The target is an ESAT-6-like protein from Faecalibacterium prausnitzii. Its binding site is a long, mostly helical surface, where hydrophobic and aromatic side chains lie among polar and charged ones.

Target sequence: MAKIKVNVDTLRDNANQVTQQIQALESLNSRLDQLLNQIEGSWTGNASEQYLATMRQHKQKTQAMVKVLETFRDYMQRAAARFEGVDHDGATRIRNS

The starting design is an 80-residue minibinder with three helices: EEKIKEILKQFINALKGLLDPNGSEEIMKKLIKLLSKLIKSEDDDDYIELIKEAFEVLKKLVKNRRKEVMETMEKPKKIQ

Co-folded model of the target and the binder:
């Protein structure tokens, strides 16, 4: 049994799980947008402006987190491809034990 | 190789831009430390374990982000 296959499977499984986290965050931001639209149309005053500011900050931070997760997923997928050695010119095929 | 290490450096830079002194700063610093170890790692088994540990920390950050957002979304129900 080759460690390369176990490492590749692990990286790709974790990359798939990262996609699930991204999707959850994007869905949450969509729900947040719906709520923002609701509030902007019906609720006014200092309390509502404070909530709107907080929600917009959450949206911004959540989008930044999505970007971090996308970068990590890209890293994991590139690492998996290198362990696999599927590229004939691949630089990682020699590292295996 | 050098491409993988560059992606990790971009990741670390993105995380540094997200640091919030009032938020999940300790968790973010732990993640940055793990990613720095990944850049220096040459052992395939150590490499995989560091990636798994980094992902566990990331999942905690995502969970905390989701919790904070959901709590904010519940506030309008209390007012409305």

All structures and binding effects here are model predictions, and experiments might show something different. Each candidate adds mutations to the best design so far and is compared with it, and they are carried forward only if it ranks better.

The first candidate combines E1->W, V62->I and P76->L. Binder E1 grazes target R82, V62 in helix 3 sits against target Q21, L25, M65 and L69, and P76 has no lasting contact. It ranks worse. W1 and I62 keep the same partners, while L76 reaches target L35, I39, Y51 and M55. Other helix 3 contacts disappear, so the added bulk may disturb how the helix sits.

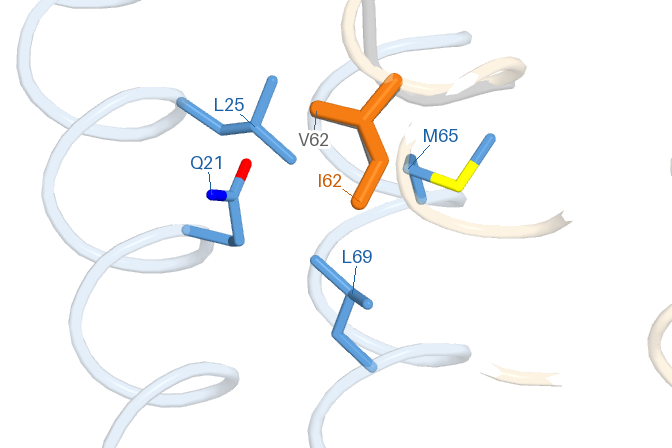
V62->I, with the old side chain in gray, the new one in orange, and target Q21, L25, M65 and L69 in blue. Each close-up shows one of several predicted models, with close polar atoms joined by dashes; only those that persist from model to model count as bonds in the text.

Next come I4->Y, R66->W and M73->Q. In helix 1, I4 touches target Y75 and R82; in helix 3, R66 meets target A24, L25 and L28, and M73 meets R31, L32 and L35. The modelled interface deteriorates. Y4 keeps its partners, but W66 loses target L25, and Q73 trades R31 and L32 for a backbone hydrogen bond to target Y51. Reduced packing against the leucines is a plausible cost.

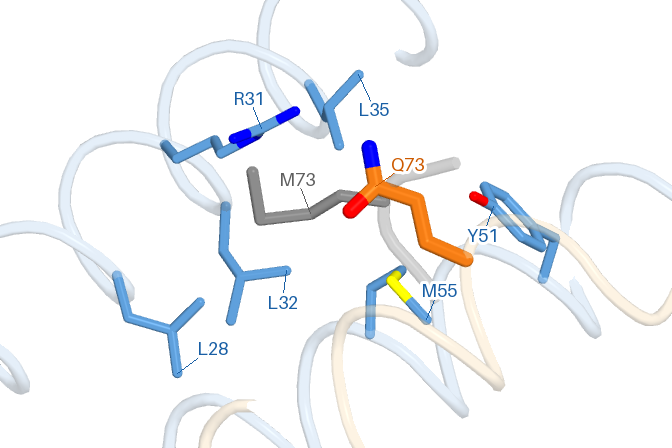
M73->Q among target R31, L32, L35 and Y51.

Another candidate carries I4->V, F11->N and I51->L. Binder I4 rests on target Y75 and R82, F11 on V68, T71 and F72, and I51 on L11, Y75 and M76. The ranking hardly moves. V4 retains only target Y75, N11 only T71, and L51 exchanges M76 for F72. The large ring at binder position 11 appears dispensable, although the mutations could be offsetting one another.

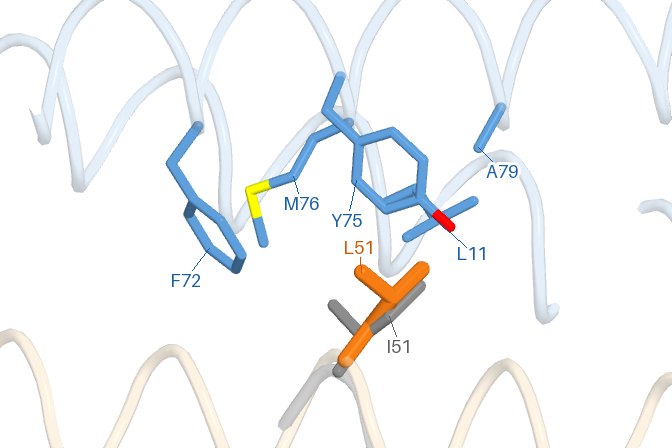
I51->L beside target L11, F72, Y75 and M76.

K78->P changes a residue near the binder's C-terminus that has no consistent partner. The predicted effect is neutral. The proline lies against target W43, A47 and Y51, and binder K77 replaces I79 on W43. The tail seems to swap one arrangement for a comparable one.

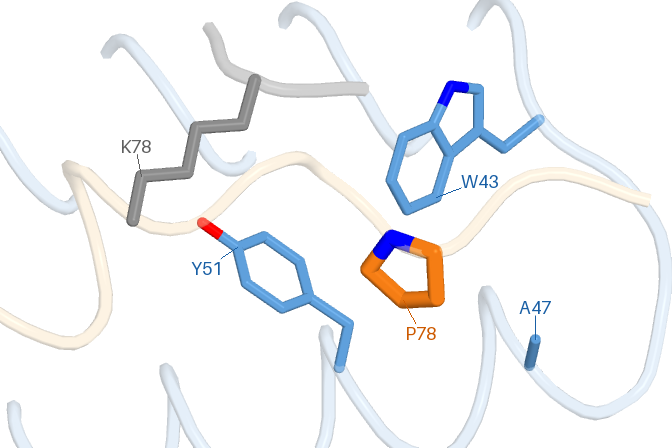
K78->P near target W43, A47 and Y51, with the old binder laid onto the new pose.

F11->V shrinks the helix 1 side chain that touches target V68, T71 and F72. This candidate ranks better and becomes the best design so far. Valine contacts only T71, but binder I7 now reaches T71 too, and binder L35 in helix 2 meets F72. A compact hydrophobic residue may let its neighbors settle against the target. Asparagine, also small but polar, brought no such gain in the earlier combination.

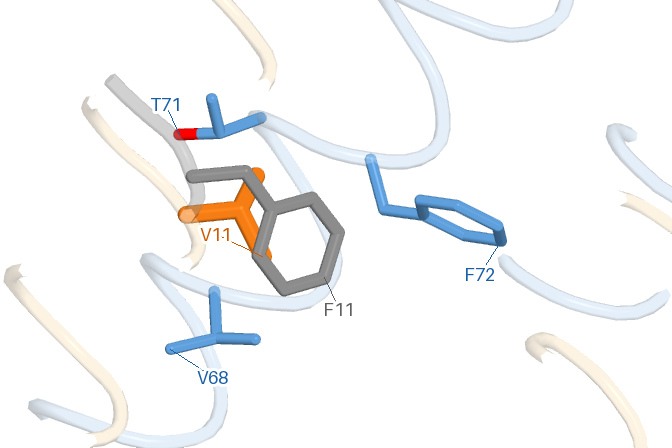
F11->V facing target V68, T71 and F72.

E1->R reverses the charge of the binder's first residue, which only brushes target R82. The ranking stays about level. Arginine is just as marginal a contact, probably because the chain end is too loosely engaged for its charge to matter.

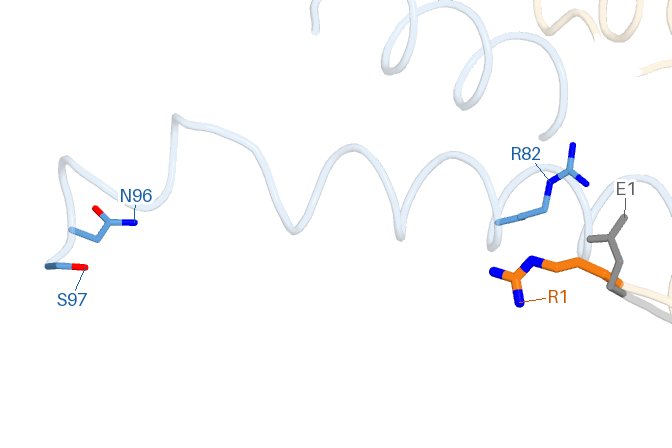
E1->R with target R82, N96 and S97.

L15->F, V62->G and I79->T are tried together. Binder L15 touches target V68, V62 touches Q21, L25 and L69, and I79 has no stable partner in this model. The predicted effect is strongly negative. F15 moves to target M65, G62 scarcely reaches L25 and M65, and T79 remains unengaged. Binder I7 also loses target Y75 and R78. Glycine removes packing and tends to destabilize helices, making it a suspect, though the bulkier F15 may contribute.

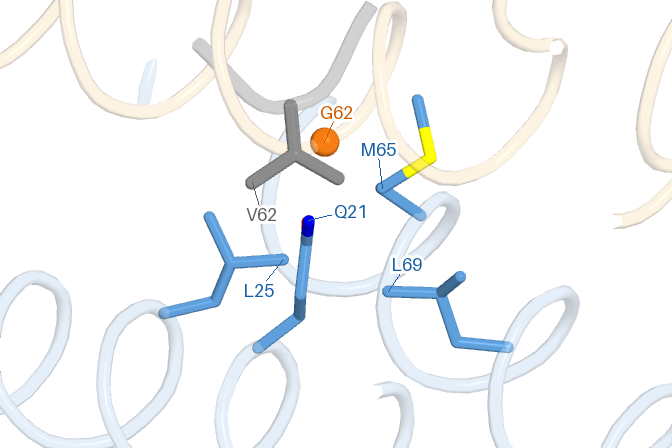
V62->G opposite target Q21, L25, M65 and L69.

L15->H replaces the helix 1 leucine that rests on target V68. The candidate ranks worse. Histidine finds no lasting contact, and binder I4 and I7 lose target R78, although binder K3 gains a salt bridge to target D74. An aliphatic side chain likely suits V68 better than a polar ring and helps hold helix 1 in place.

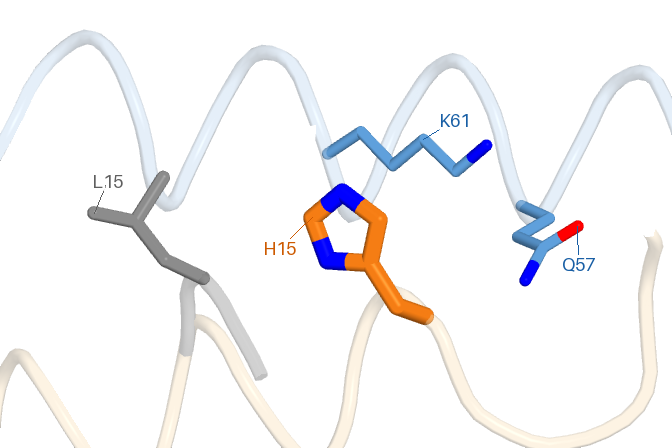
L15->H with target Q57 and K61, the old binder overlaid on the new pose.

I4->E puts a charge where isoleucine currently touches target Y75 and R78. The modelled interface improves, and E4 joins V11 in the best design so far. Glutamate keeps both contacts, adds target A79 and R82, and forms a salt bridge with R82. It probably suits this patch because its methylene groups can still pack while its carboxylate pairs with arginine, an option neither tyrosine nor valine offered.

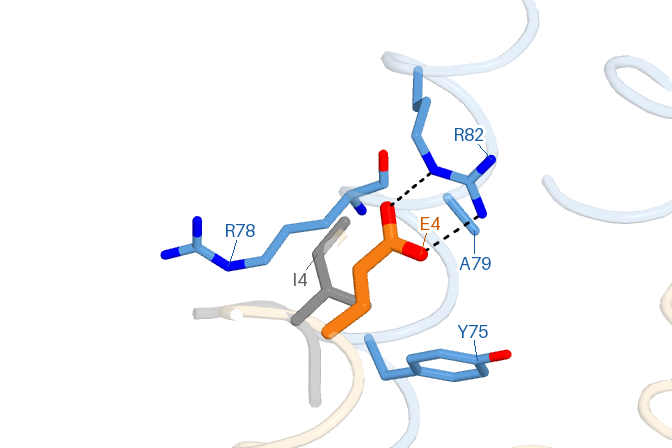
I4->E alongside target Y75, R78, A79 and R82.

The next set is E1->S, K3->I and E68->L. Binder E1 skims target R82, K3 lies against the similarly charged target R78, and E68 in helix 3 touches target H58. The predicted effect is positive, so all three are carried forward. S1 has no steady partner, while I3 and L68 retain the packing on R78 and H58. Relief of the lysine-arginine repulsion may explain the gain, which comes despite lost salt bridges from binder D20 and D45, but no mutation is tested separately.

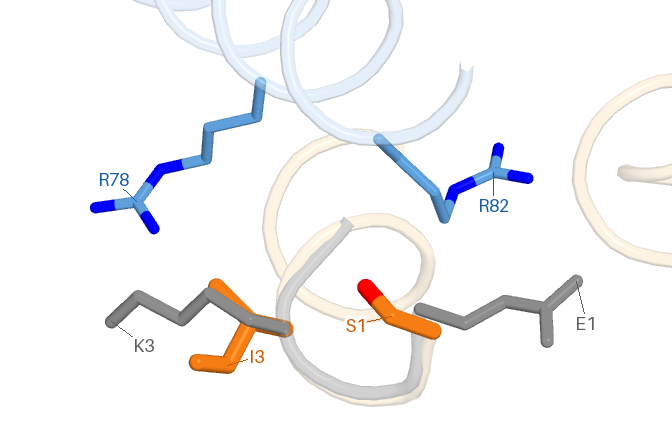
K3->I and E1->S near target R78 and R82.

R65->F replaces a helix 3 arginine that sits against another positive residue, target K61. It ranks about the same. Phenylalanine contacts target L25, K61, T62 and M65, but binder I48, L68 and M73 lose target L11, H58 and M55, respectively. Those losses may cancel the local benefit of removing a repulsion.

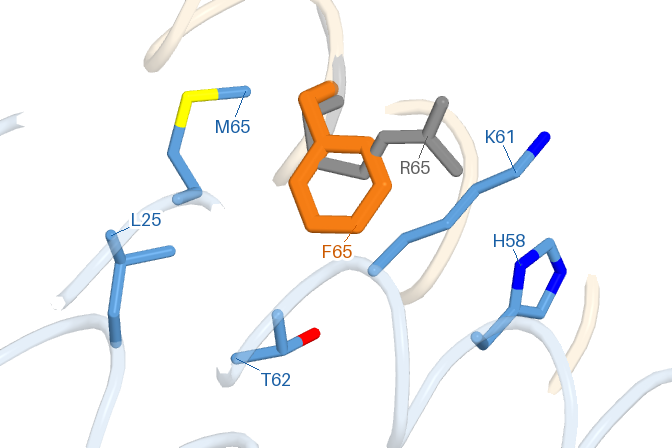
R65->F among target L25, K61, T62 and M65.

In helix 1, I7->K alters a residue lying across target T71, Y75 and R78. The predicted effect is negligible. Lysine keeps T71 and forms a salt bridge with target D74 while giving up Y75 and R78, apparently an even trade of packing for charge pairing.

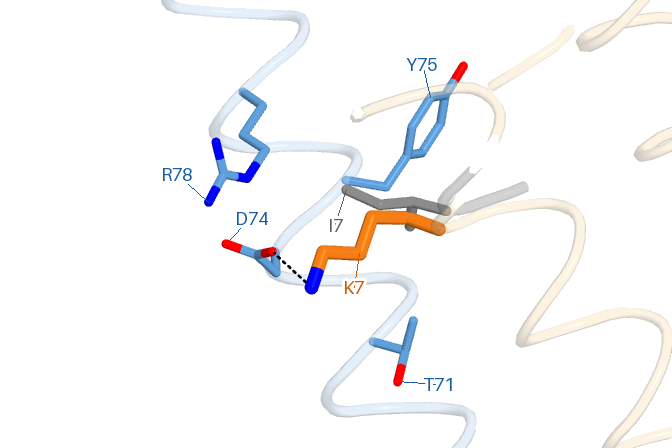
I7->K beside target T71, D74, Y75 and R78.

Y47->E changes a tyrosine early in helix 3 that hydrogen-bonds to target Y75 and leans on F83. The ranking is essentially unchanged. Glutamate preserves both interactions and adds a salt bridge to target R82, while binder F55 loses target F72. With binder E4 already paired to R82, another acid may have little to add.

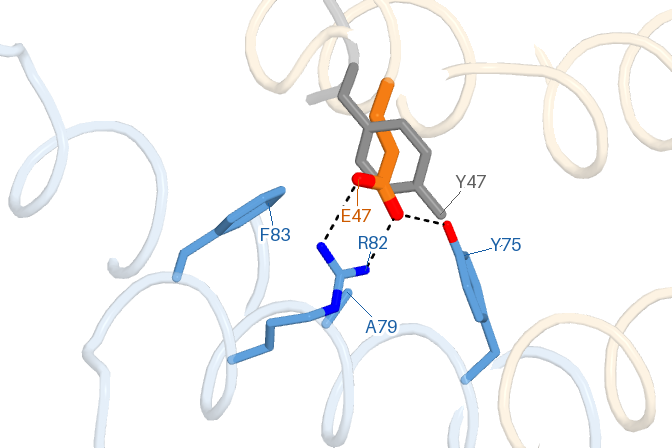
Y47->E with target Y75, A79, R82 and F83.

I7->K returns alongside F55->Y and P76->K. Binder I7 touches target T71, Y75 and R78, F55 in helix 3 nestles among target N14, Q17, V18 and F72, and P76 has no regular partner. This candidate ranks far worse. K7 disengages, K76 touches target I39, and Y55 hydrogen-bonds to Q17 and keeps V18 but loses N14 and F72. Since I7->K alone was neutral, the cause likely lies in the other mutations or the combination. Tyrosine's hydroxyl may pull the ring out of position.

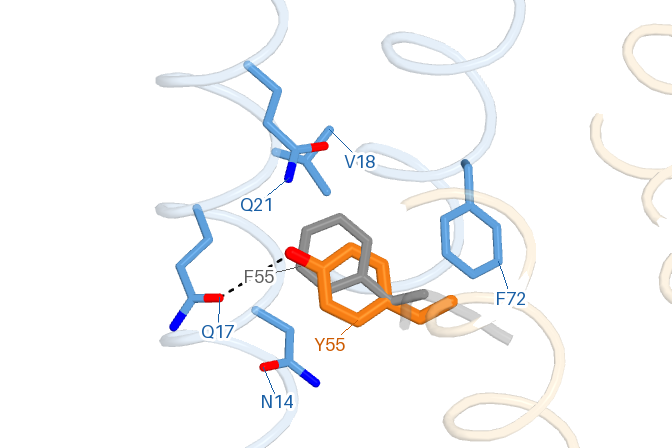
F55->Y among target N14, Q17, V18 and F72.

Another combination is I48->K, F55->Y and T72->A, all in helix 3. Binder I48 contacts target N7, L11 and F83, and F55 has the partners just described. T72 touches target M55 and hydrogen-bonds to H58, with a backbone hydrogen bond to Y51 as well. The modelled interface deteriorates sharply. The binder can no longer be placed reliably, so there are no new contacts to interpret. A charge in a hydrophobic patch, the loss of threonine's hydroxyl and the recurring tyrosine could each contribute.

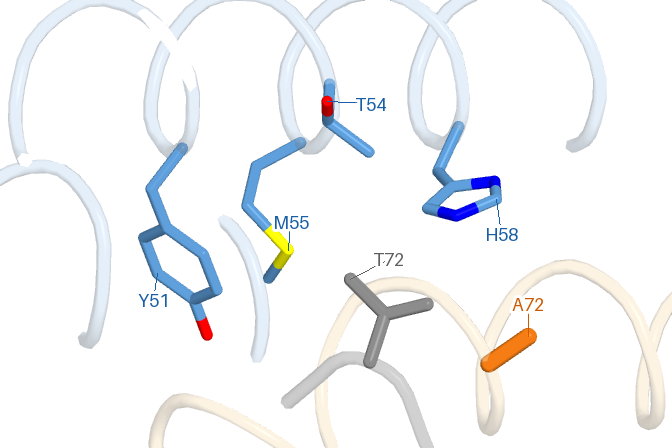
T72->A near target Y51, M55 and H58, with the variant laid onto the earlier design's pose.

E42->D, V62->L and M73->F come next. Binder E42, in a loop, lightly brushes target R82 and F83; V62 meets L25, M65 and L69; and M73 meets R31, L32, L35 and M55. The predicted effect is negative. D42 has no lasting contact, L62 swaps target L25 for Q21, and F73 swaps M55 for L28. Binder R66 and L68 also lose contacts, suggesting that bulkier side chains disturb the fit of helix 3.

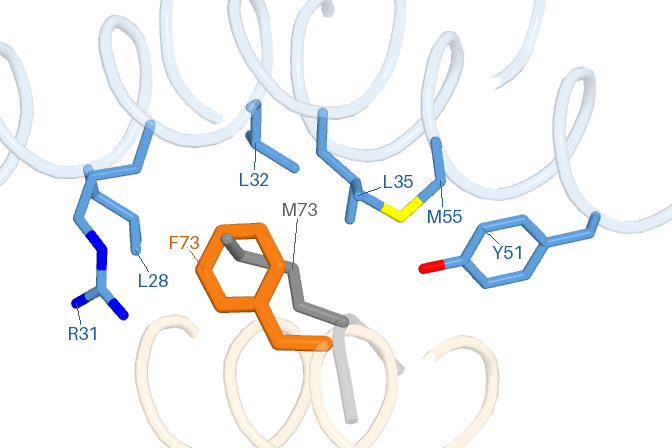
M73->F against target L28, R31, L32, L35 and M55.

E42->V changes only that loop glutamate at the fringe of target R82 and F83. It ranks far worse. Valine settles onto target Y75, A79 and F83, and the binder shifts: helix 2 gains contacts, while I3 and E4 leave target R78 and E4 leaves Y75. The new hydrophobic residue may compete with helix 1 for this patch and draw the binder into a poorer pose.

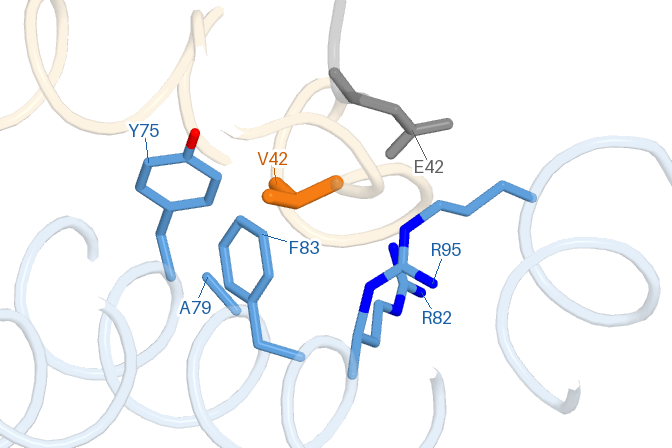
E42->V near target Y75, A79, R82 and F83, with the old binder superimposed on the new pose.

A54->Q lengthens a helix 3 residue that only just reaches target F72. The modelled interface deteriorates. Glutamine now lies against F72, while neighboring binder F55 loses that contact. A polar side chain seems to displace a more favorable pairing of aromatic rings.

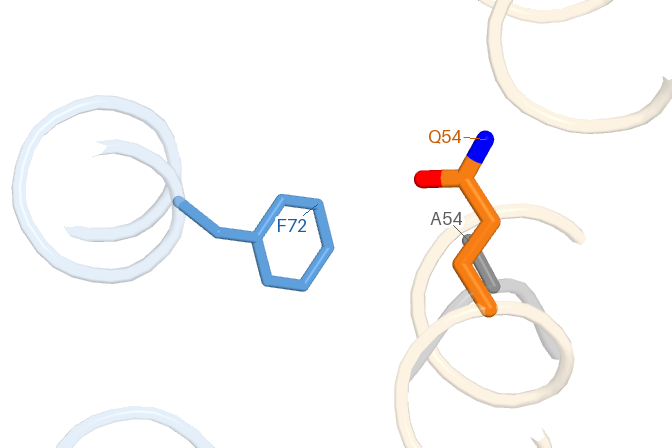
A54->Q next to target F72.

The best design overall carries E1->S, K3->I, I4->E, F11->V and E68->L. It ranks far better than the start, and its interface is predicted with confidence.

Final sequence: SEIEKEILKQVINALKGLLDPNGSEEIMKKLIKLLSKLIKSEDDDDYIELIKEAFEVLKKLVKNRRKLVMETMEKPKKIQ

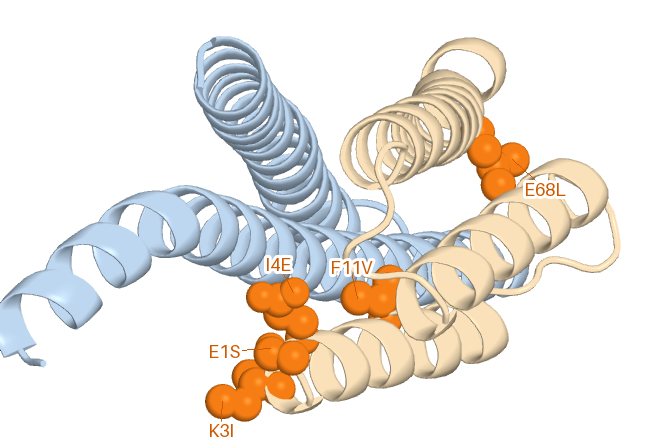
The whole final complex, with the target in pale blue, the binder in pale orange and side chains that differ from the start as orange spheres.

The predictions favor a binder whose long helix 3 lays a hydrophobic stripe along the target through I48, I51, F55, L58, V62, V69 and M73, supported by hydrogen bonds from Y47, K59 and T72. They favor keeping a small alanine at binder position 54, phenylalanine at 55, valine at 62 and methionine at 73. Every candidate that changes one of these ranks worse, though only position 54 is tested alone.

On helix 1, the preferred pattern is glutamate at position 4 to pair with target R82, a compact hydrophobic residue at 11 facing target T71, and leucine at 15 against target V68. Nonpolar residues at binder positions 3 and 68, beside target R78 and H58, are favored as part of a group with S1.

The predictions argue against a polar ring at binder position 15, a long polar side chain at 54 and a hydrophobic residue at loop position 42. On this target, extra packing or a new salt bridge is predicted to bring little benefit, and sometimes considerable harm, when it displaces the contacts that seat the binder's first and third helices.